Side-chain requirements for a minibinder against a bS18 acetyltransferase

A binder to this site had to reconcile greasy surfaces with charges of both signs. The target, the [ribosomal protein bS18]-alanine N-acetyltransferase of Parashewanella, presented methionines, valines and aromatic rings among carboxylates and arginines. Such polar groups are costly to strip of water unless they find a partner. All structures and binding outcomes described here came from computation, not experiment.

Target sequence: MNTTAQNQFKFVTTKKQHLEQILEIENSAHSYPWSESNLSSCFSRLYHNTGVELNGKLVAFSIIHQVVDESTLMDICVHPNYQGFGFGKQLLIHAIDQAKNRNSAVMMLEVRASNHKALSLYEHLGFTETHRRKEYYQADSKREDAIMMELRFD

Starting 76-residue binder: MIYLYLDEDAKPPRLYVYFPPADDEDEEVLREAREAVLAEYGPELARERPVRFMRLLPGRRLPPEMVPYLGRRYRR

Backbone model:
């Protein structure tokens, strides 16, 4: 029933105390997860980190970096057990709104060319491709192309 | 170490400033690096090239044309 999920769901600012939960989500959802060291370095003043909490449990997170008027979606991740409920879309819309509130002029991201679900979401929200980088990402047998995308707010 | 890359294949061309996590998380340091890079490139090159900050991440194939920024020290 949708009522129970709505009553339990909230956005929270994620901080270093959430690192274990963030690592668990990252390791479970991504084939090529960031290291603990890389994730732990994303809690300084230039990072704007948000999570989705359901019944006190973190089920999704995003990491946004912003310098002056330029923001980047560094990572966005939904725990596999909670995918398919729209948490990724809601979290990204929230991140975009917060970046606008911080006077960002643009949000950029990188995404694997094979990640059609993410590409579809980003295009739906108005992101457009600016460039492709061949063999940018590590993969099992051969490197994978990246698609670079931007959403302009001006 | 900060690295520079002018991506002439992007539309419009983009000037990337690649930064490591250890060098700086302080907005003022990155703002000063941005300004130093734009000053070094000159107003003609900088006029219509958006500057983008990119964090160095492992597992990415970085452009071989990427060069270290070796200008004057901007911290003294």
């Amino acid at each position: 029933m949708n009522t129970t999920a709505q009553n339990q769901f909230k956005f929270v600012t994620t901080k270093k105390q959430h690192l274990e939960q963030i690592l668990e989500i990252e390791n479970s959802a991504h084939s090529y997860p960031w290291s603990e060291s890389n994730l732990s370095s994303c809690f300084s003043r230039l990072y704007h980190n948000t999570g989705v909490e359901l019944n006190g449990k973190l089920v999704a997170f995003s990491i946004i970096h912003q310098v002056v008027d330029e923001s980047t979606l560094m990572d966005i991740c939904v725990h596999p057990n909670y995918q398919g409920f729209g948490f990724g879309k809601q979290l990204l819309i929230h991140a975009i709104d917060q970046a606008k509130n911080r006077n960002s002029a643009v949000m950029m991201l990188e995404v694997r060319a094979s990640n059609h679900k993410a590409l579809s979401l980003y295009e739906h929200l108005g992101f457009t491709e600016t460039h492709r980088r061949k063999e940018y990402y590590q993969a099992d047998s051969k490197r994978e192309d990246a698609i670079m995308m931007e959403l302009r707010f001006d | 170490m900060i690295y520079l890359y002018l991506d002439e294949d992007a539309k419009p061309p983009r000037l990337y400033v690649y930064f490591p996590p250890a060098d700086d998380e302080d907005e003022e340091v990155l703002r000063e690096a941005r300004e130093a890079v734009l000053a070094e490139y000159g107003p003609e090159l900088a006029r219509e090239r958006p500057v983008r900050f990119m964090r160095l991440l492992p597992g990415r194939r970085l452009p071989p044309e990427m060069v270290p920024y070796l200008g004057r020290r901007y911290r003294r």

Each variant was compared with the parent sequence, the best design up to that point, and was carried forward only if it improved on it. Swapped residues belong to the binder, and their contact partners to the target.

(1) The first variant combined D7E, M54R and E65R. Asp7 had only grazed His131 and Arg133, Met54 had packed against Met108, and Glu65 had no lasting contact. The set was predicted to boost binding and became the parent sequence. Glu7 lay against His131 and formed a salt bridge with Arg133, while Arg54 kept Met108 and paired with Glu110. Arg65 remained unengaged, and the binder's Gly59 lost its backbone hydrogen bond to Gln138. The new charge pairs plausibly helped, although no swap was isolated.

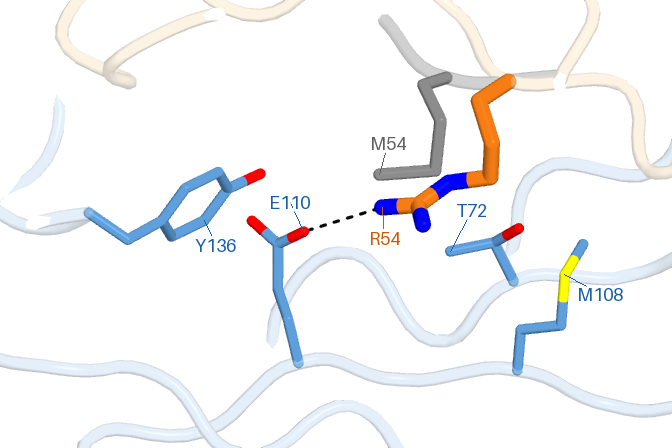
M54R beside Met108 and Glu110, with the old side chain gray, the new one orange and target residues blue. Here and below, any dashes link polar atoms that lie close in one sampled model; some don't hold up in repeat predictions, and the text doesn't count them.

(2) R60K replaced a loop arginine that paired with Glu110 and rested on Tyr136 and Tyr137. The result was a predicted loss. Lysine kept these partners, so the contacts offered no explanation, though a flat guanidinium group may suit tyrosine rings better.

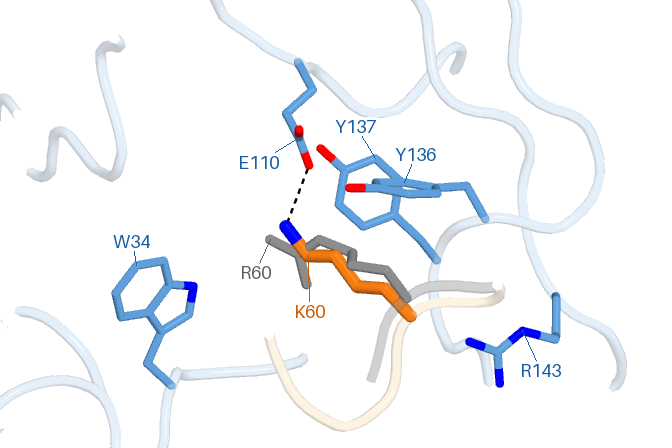
R60K with Glu110, Tyr136 and Tyr137.

(3) Arg55, in the binder's third strand, hydrogen-bonded to Ser41 and Tyr47 and packed against Met74. The swap R55F was predicted to diminish binding sharply, and no reliable complex emerged. Phenylalanine offers bulk but cannot donate hydrogen bonds, which probably left those hydroxyls unpartnered.

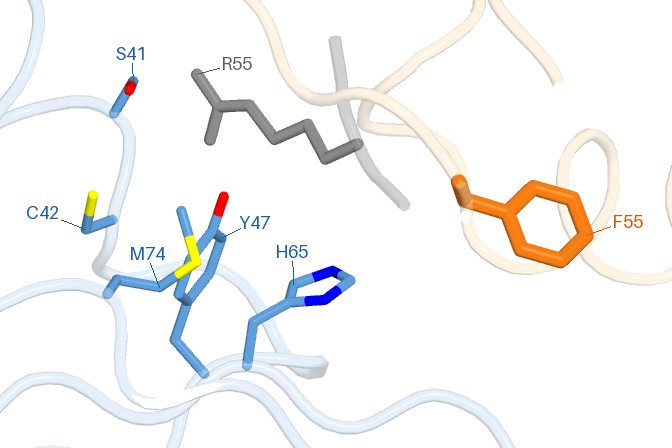
R55F among Ser41, Tyr47 and Met74.

(4) R55E put an acid at the same position, beside Ser41, Tyr47 and Met74. A large predicted loss followed, again without a dependable pose. Polarity alone seemed insufficient, since glutamate lacks arginine's reach, donor groups and positive charge.

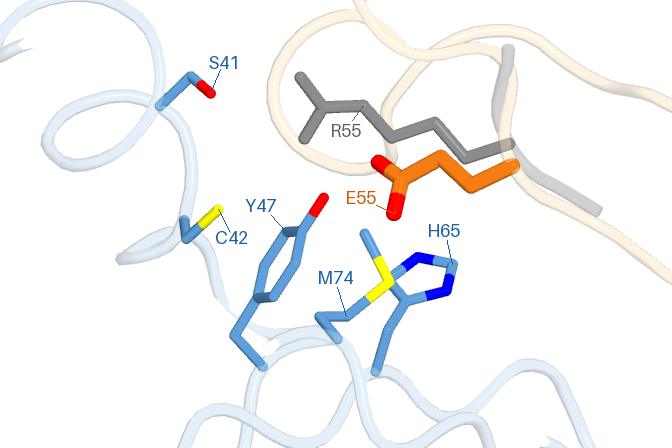
R55E overlaid on the parent's pose near Ser41, Tyr47 and Met74.

(5) R14E, D26T and L57P came together. Arg14 had touched Thr130 and paired with Glu150, Asp26 had brushed Arg45, and Leu57 had rested on Met74. Binding was predicted to diminish greatly, and the binder's placement became uncertain. Repulsion from Glu150 or a loop constrained by proline could each have contributed.

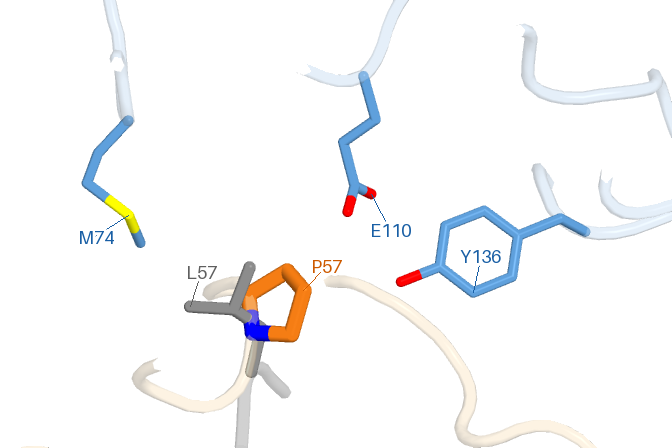
L57P near Met74, Glu110 and Tyr136.

(6) The next variant carried E7K, E27R and R55K. Glu7 had paired with Arg133, Glu27 with Arg45, and Arg55 had bonded to Ser41 and Tyr47. The predicted loss was large, with no convincing pose. Both charge reversals probably set positive groups against target arginines, so the effect of Lys55 could not be separated.

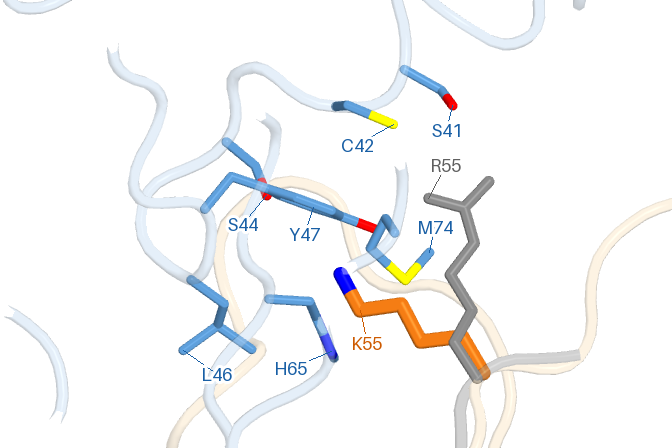
R55K overlaid on the parent's pose near Ser41, Tyr47 and Met74.

(7) D24F, E27A and L57K altered an aspartate skimming Ser44 and Leu46, the glutamate paired with Arg45, and the leucine on Met74. They were predicted to diminish binding. Phe24 reached His65 and Met74, Lys57 paired with Glu110, and Ala27 still touched Leu46. However, the salt bridges to Arg45, Arg133 and Asp69 disappeared, as did the packing of binder Arg31 on Val68, perhaps outweighing the additions.

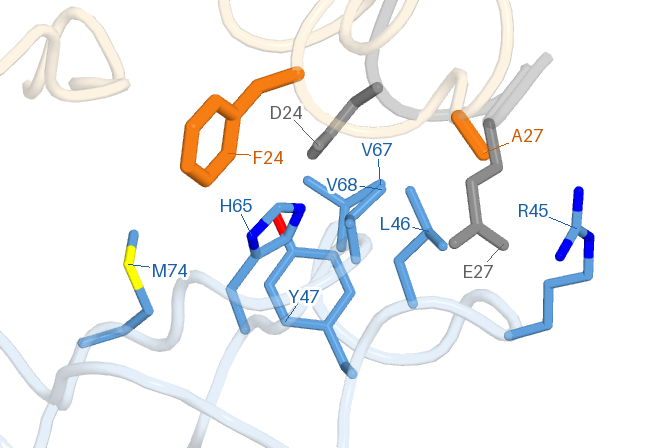
D24F and E27A around Arg45, Leu46, His65 and Met74.

(8) E7R, R52E and G59M were combined. Glu7 had engaged Arg133, and the Gly59 backbone had bonded to Arg143. Arg52 had paired with Glu70 and Glu150 and covered Val106 and Met108, close to Arg152. A steep predicted loss resulted, with no trustworthy pose. The reversals at 7 and 52 both threatened to turn attraction into repulsion.

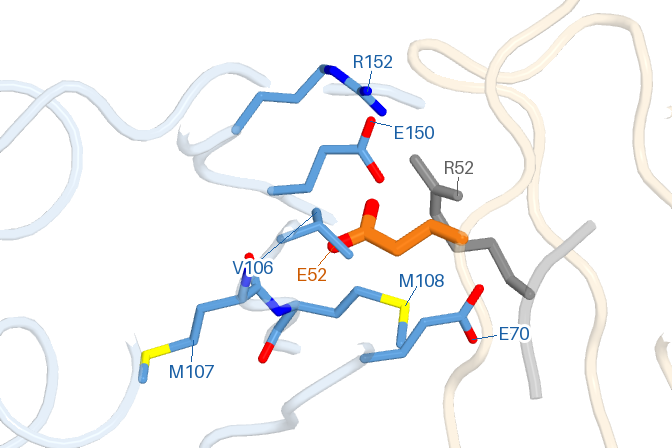
R52E overlaid on the parent's pose near Glu70, Glu150 and Arg152.

(9) R14L, D24N and R34D replaced the partner of Glu150, a marginal contact with Ser44 and Leu46, and a helix arginine that touched Val68 and paired with Asp69 and Glu70. This variant was predicted to diminish binding severely and could not be placed with confidence. Removing both arginines and adding an acid beside target acids was a likely cause.

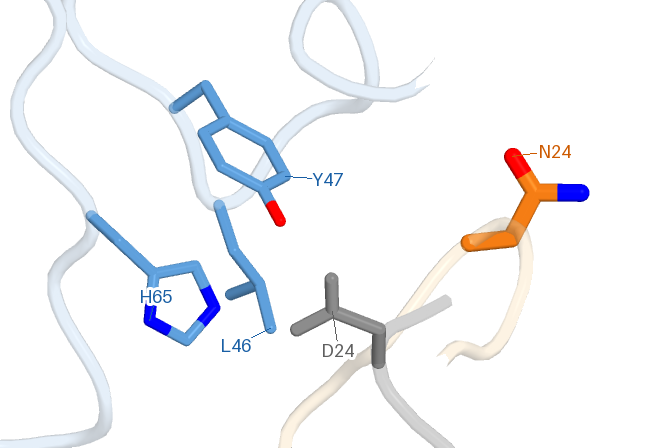
D24N overlaid on the parent's pose near Leu46, Tyr47 and His65.

(10) In the variant with F19P, E25V and F53L, Phe19 had packed against His65, Glu25 had grazed Ser44 and Arg45, and the Phe53 backbone had bonded to Glu70. The outcome was a large predicted loss without a reliable pose. Proline, which lacks a backbone NH, may have disrupted the binder's second strand.

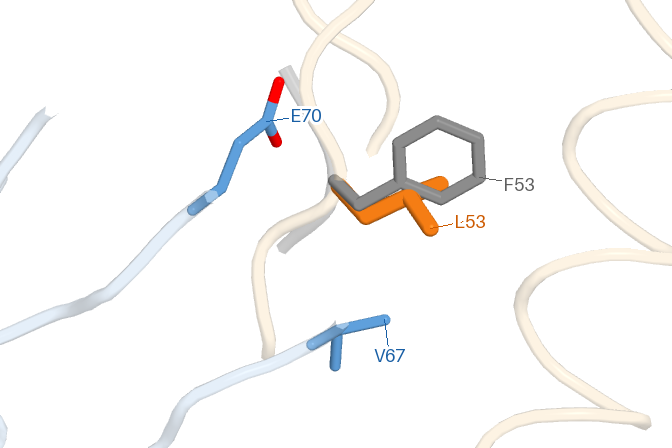
F53L beside Val67 and Glu70.

(11) F53L was then made alone, at a residue whose only steady contact was that backbone bond to Glu70. It was predicted to boost binding greatly and became the parent sequence. Leu53 kept the bond and packed against Val67, while the binder's Glu27 gained contact with Val68. The smaller, branched side chain may have seated the binder more closely. The preceding loss thus probably involved F19P or E25V.

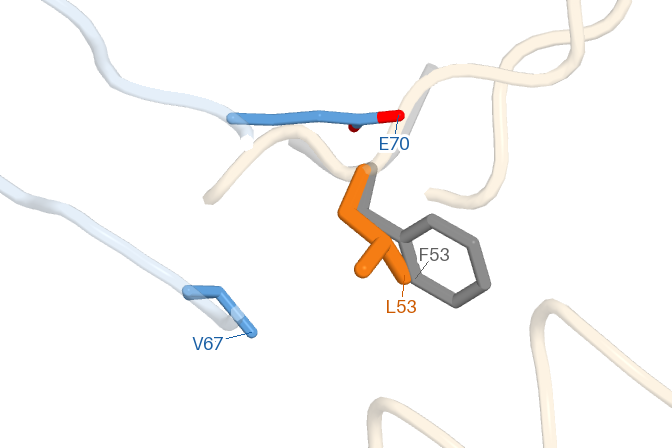
F53L with Val67 and Glu70.

(12) G59Y added a ring to the loop glycine whose backbone bonded to Arg143. A predicted loss ensued, although Tyr59 retained that bond, hydrogen-bonded to Asn38 and touched Gln138. These contacts did not account for the result; the loop may have favored a conformation easier for glycine.

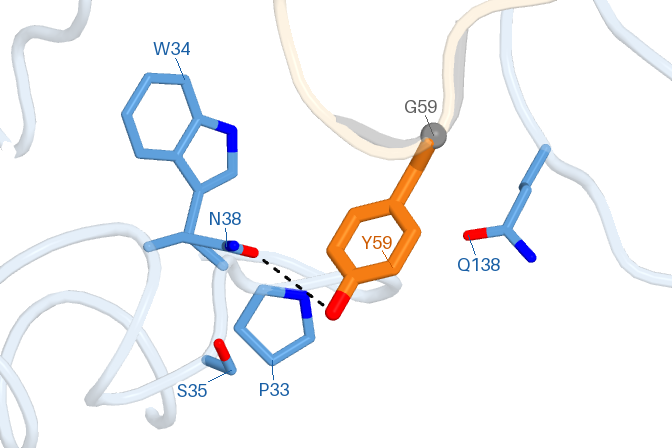
G59Y near Trp34, Asn38 and Gln138.

(13) E27W, L53M and R61Q were applied together. Glu27 had engaged Arg45, Leu46 and Val68, Leu53 had covered Val67, and Arg61 had run along Lys134, Glu135 and Tyr136. Binding was predicted to diminish substantially. Trp27 packed on Arg45 and Leu46 without a salt bridge, Met53 lost Val67, and Gln61 held only Tyr136. Any of these thinned contacts could have mattered.

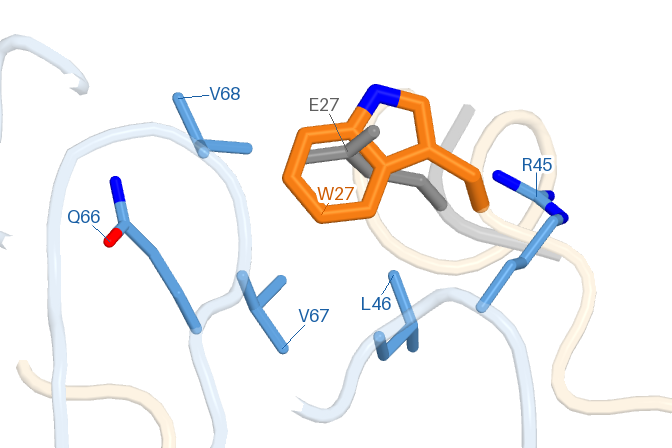
E27W beside Arg45, Leu46 and Val68.

(14) R14Y, R34K and G59P changed the residues that bonded to Glu150, to Asp69 and Glu70, and to Arg143, respectively. The predicted loss was again large. Tyr14 kept Thr130 but met Glu150 with a hydrogen bond instead of a salt bridge, Lys34 paired only with Glu70, and Pro59 lost the Arg143 bond. Packing shifted elsewhere and apparently did not compensate.

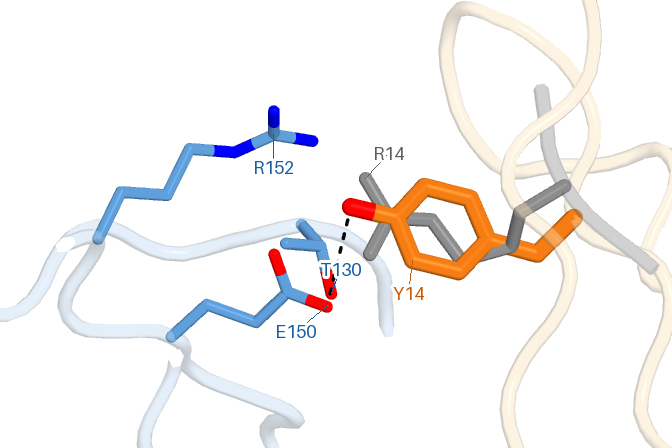
R14Y with Thr130, Glu150 and Arg152.

(15) E7R alone reversed the charge of the residue that lay on His131 and paired with Arg133. It was predicted to diminish binding markedly. Arg7 kept His131 and bonded to the Arg132 backbone, but sat near the like charge of Arg133, which also lost its hydrogen bond from the binder's Tyr18. This suggested that Arg133 needed an acidic partner.

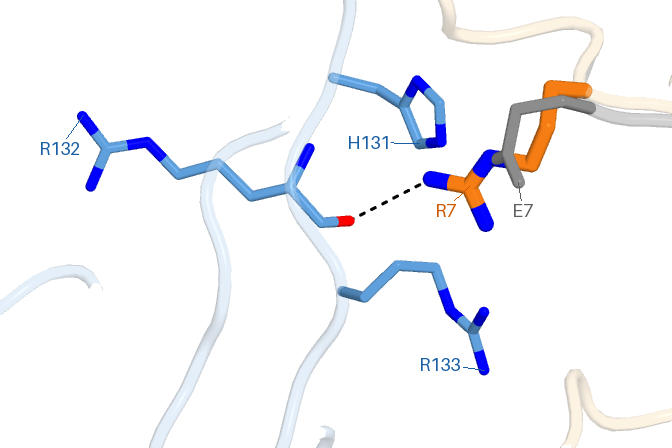
E7R beside His131, Arg132 and Arg133.

(16) E7Y, R55Y and G59S altered the partners of Arg133, of Ser41 and Tyr47, and of Arg143. A large predicted loss followed, with no settled pose. The swaps could not be separated, but the result fitted the earlier sensitivity of all three positions.

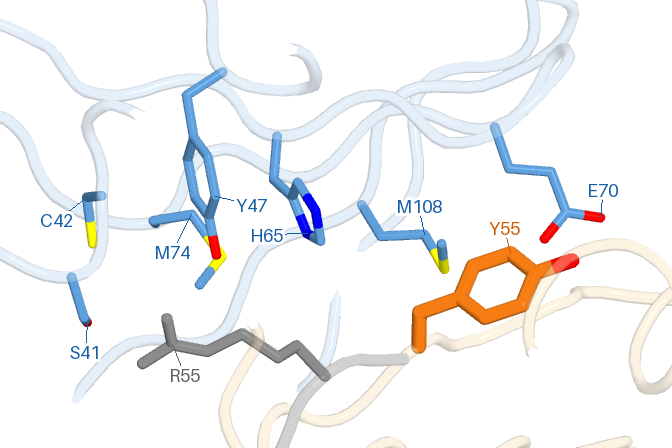
R55Y overlaid on the parent's pose near Ser41, Tyr47, His65 and Met74.

(17) E25L, R34K and R61S came next. Glu25 had touched Leu46 and bonded to His65, Arg34 had paired with Asp69 and Glu70, and Arg61 had lain along Glu135 and Tyr136. Together they were predicted to diminish binding considerably. Lys34 preserved its charge pairs, but Leu25 disengaged, and Ser61 kept hydrogen bonds to the backbone of Glu135 and Tyr136 without the packing. Positions 25 and 61 were therefore the likelier causes.

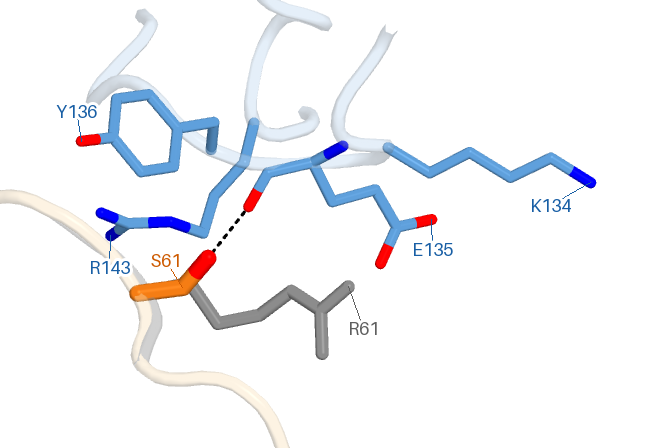
R61S along Lys134, Glu135 and Tyr136.

(18) A10L, R14H and L30E replaced residues resting on His131, Thr130 and Val67, respectively, with Arg14 also paired to Glu150. They gave a large predicted loss and no credible pose. Crowding at His131, a weakened charge pair and a carboxylate against valine were all possible reasons.

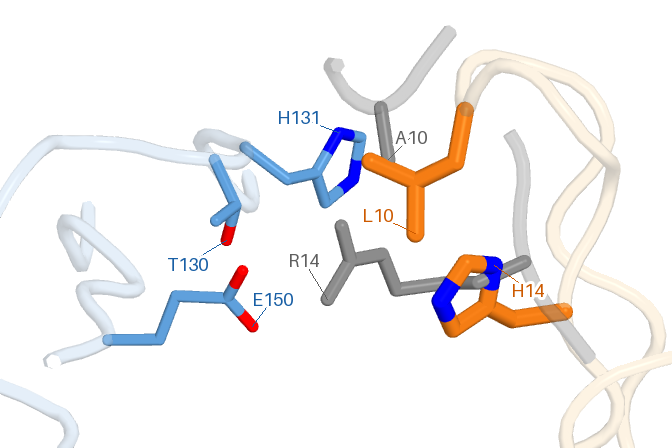
A10L and R14H near Thr130, His131 and Glu150.

(19) L57A shortened a loop leucine that packed against Trp34, Met74 and Glu110. Binding was predicted to diminish strongly. Ala57 scarcely reached Trp34 and Met74, suggesting that leucine's bulk was needed to cover this largely nonpolar patch.

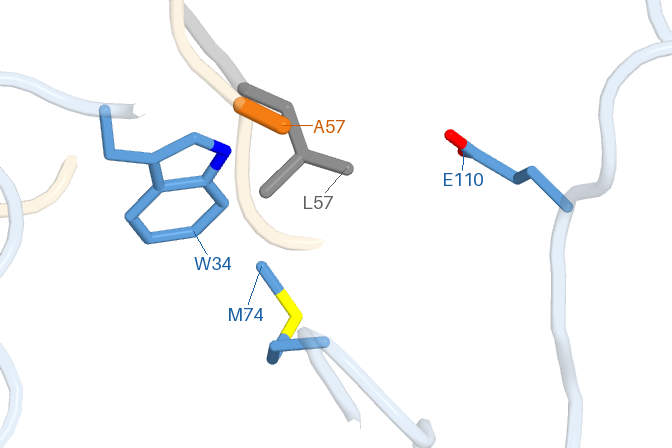
L57A with Trp34, Met74 and Glu110.

The best design overall was variant 11, carrying D7E, F53L, M54R and E65R. It showed a large predicted gain over the start and a confidently modelled interface.

Final sequence: MIYLYLEEDAKPPRLYVYFPPADDEDEEVLREAREAVLAEYGPELARERPVRLRRLLPGRRLPPRMVPYLGRRYRR

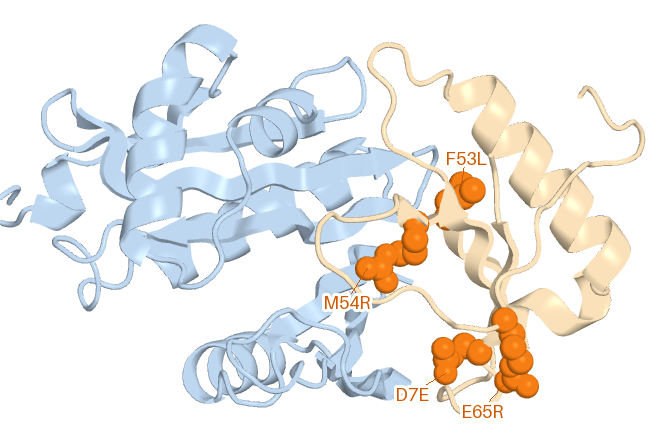
The final complex, with the target pale blue, the binder pale orange and side chains differing from the start as orange spheres.

The predictions favored an interface built around the binder's third strand and following loop. Single swaps supported leucine at 53 against Val67, arginine at 55 for Ser41 and Tyr47, leucine at 57 over Trp34 and Met74, glycine at 59, and arginine at 60 between Glu110 and the target tyrosines. They also favored glutamate over arginine at 7, facing Arg133.

Combined swaps gave weaker support for glutamates at binder positions 25 and 27, facing His65 and Arg45, and for arginines at 14 and 52 near Glu150, at 34 near Asp69 and Glu70, at 54 near Glu110, and at 61 along Glu135 and Tyr136. The predictions argued against reversing paired charges, shrinking Leu57 or adding bulk at Gly59, and every variant that introduced proline was a predicted loss. Extra contacts alone did not ensure a predicted gain.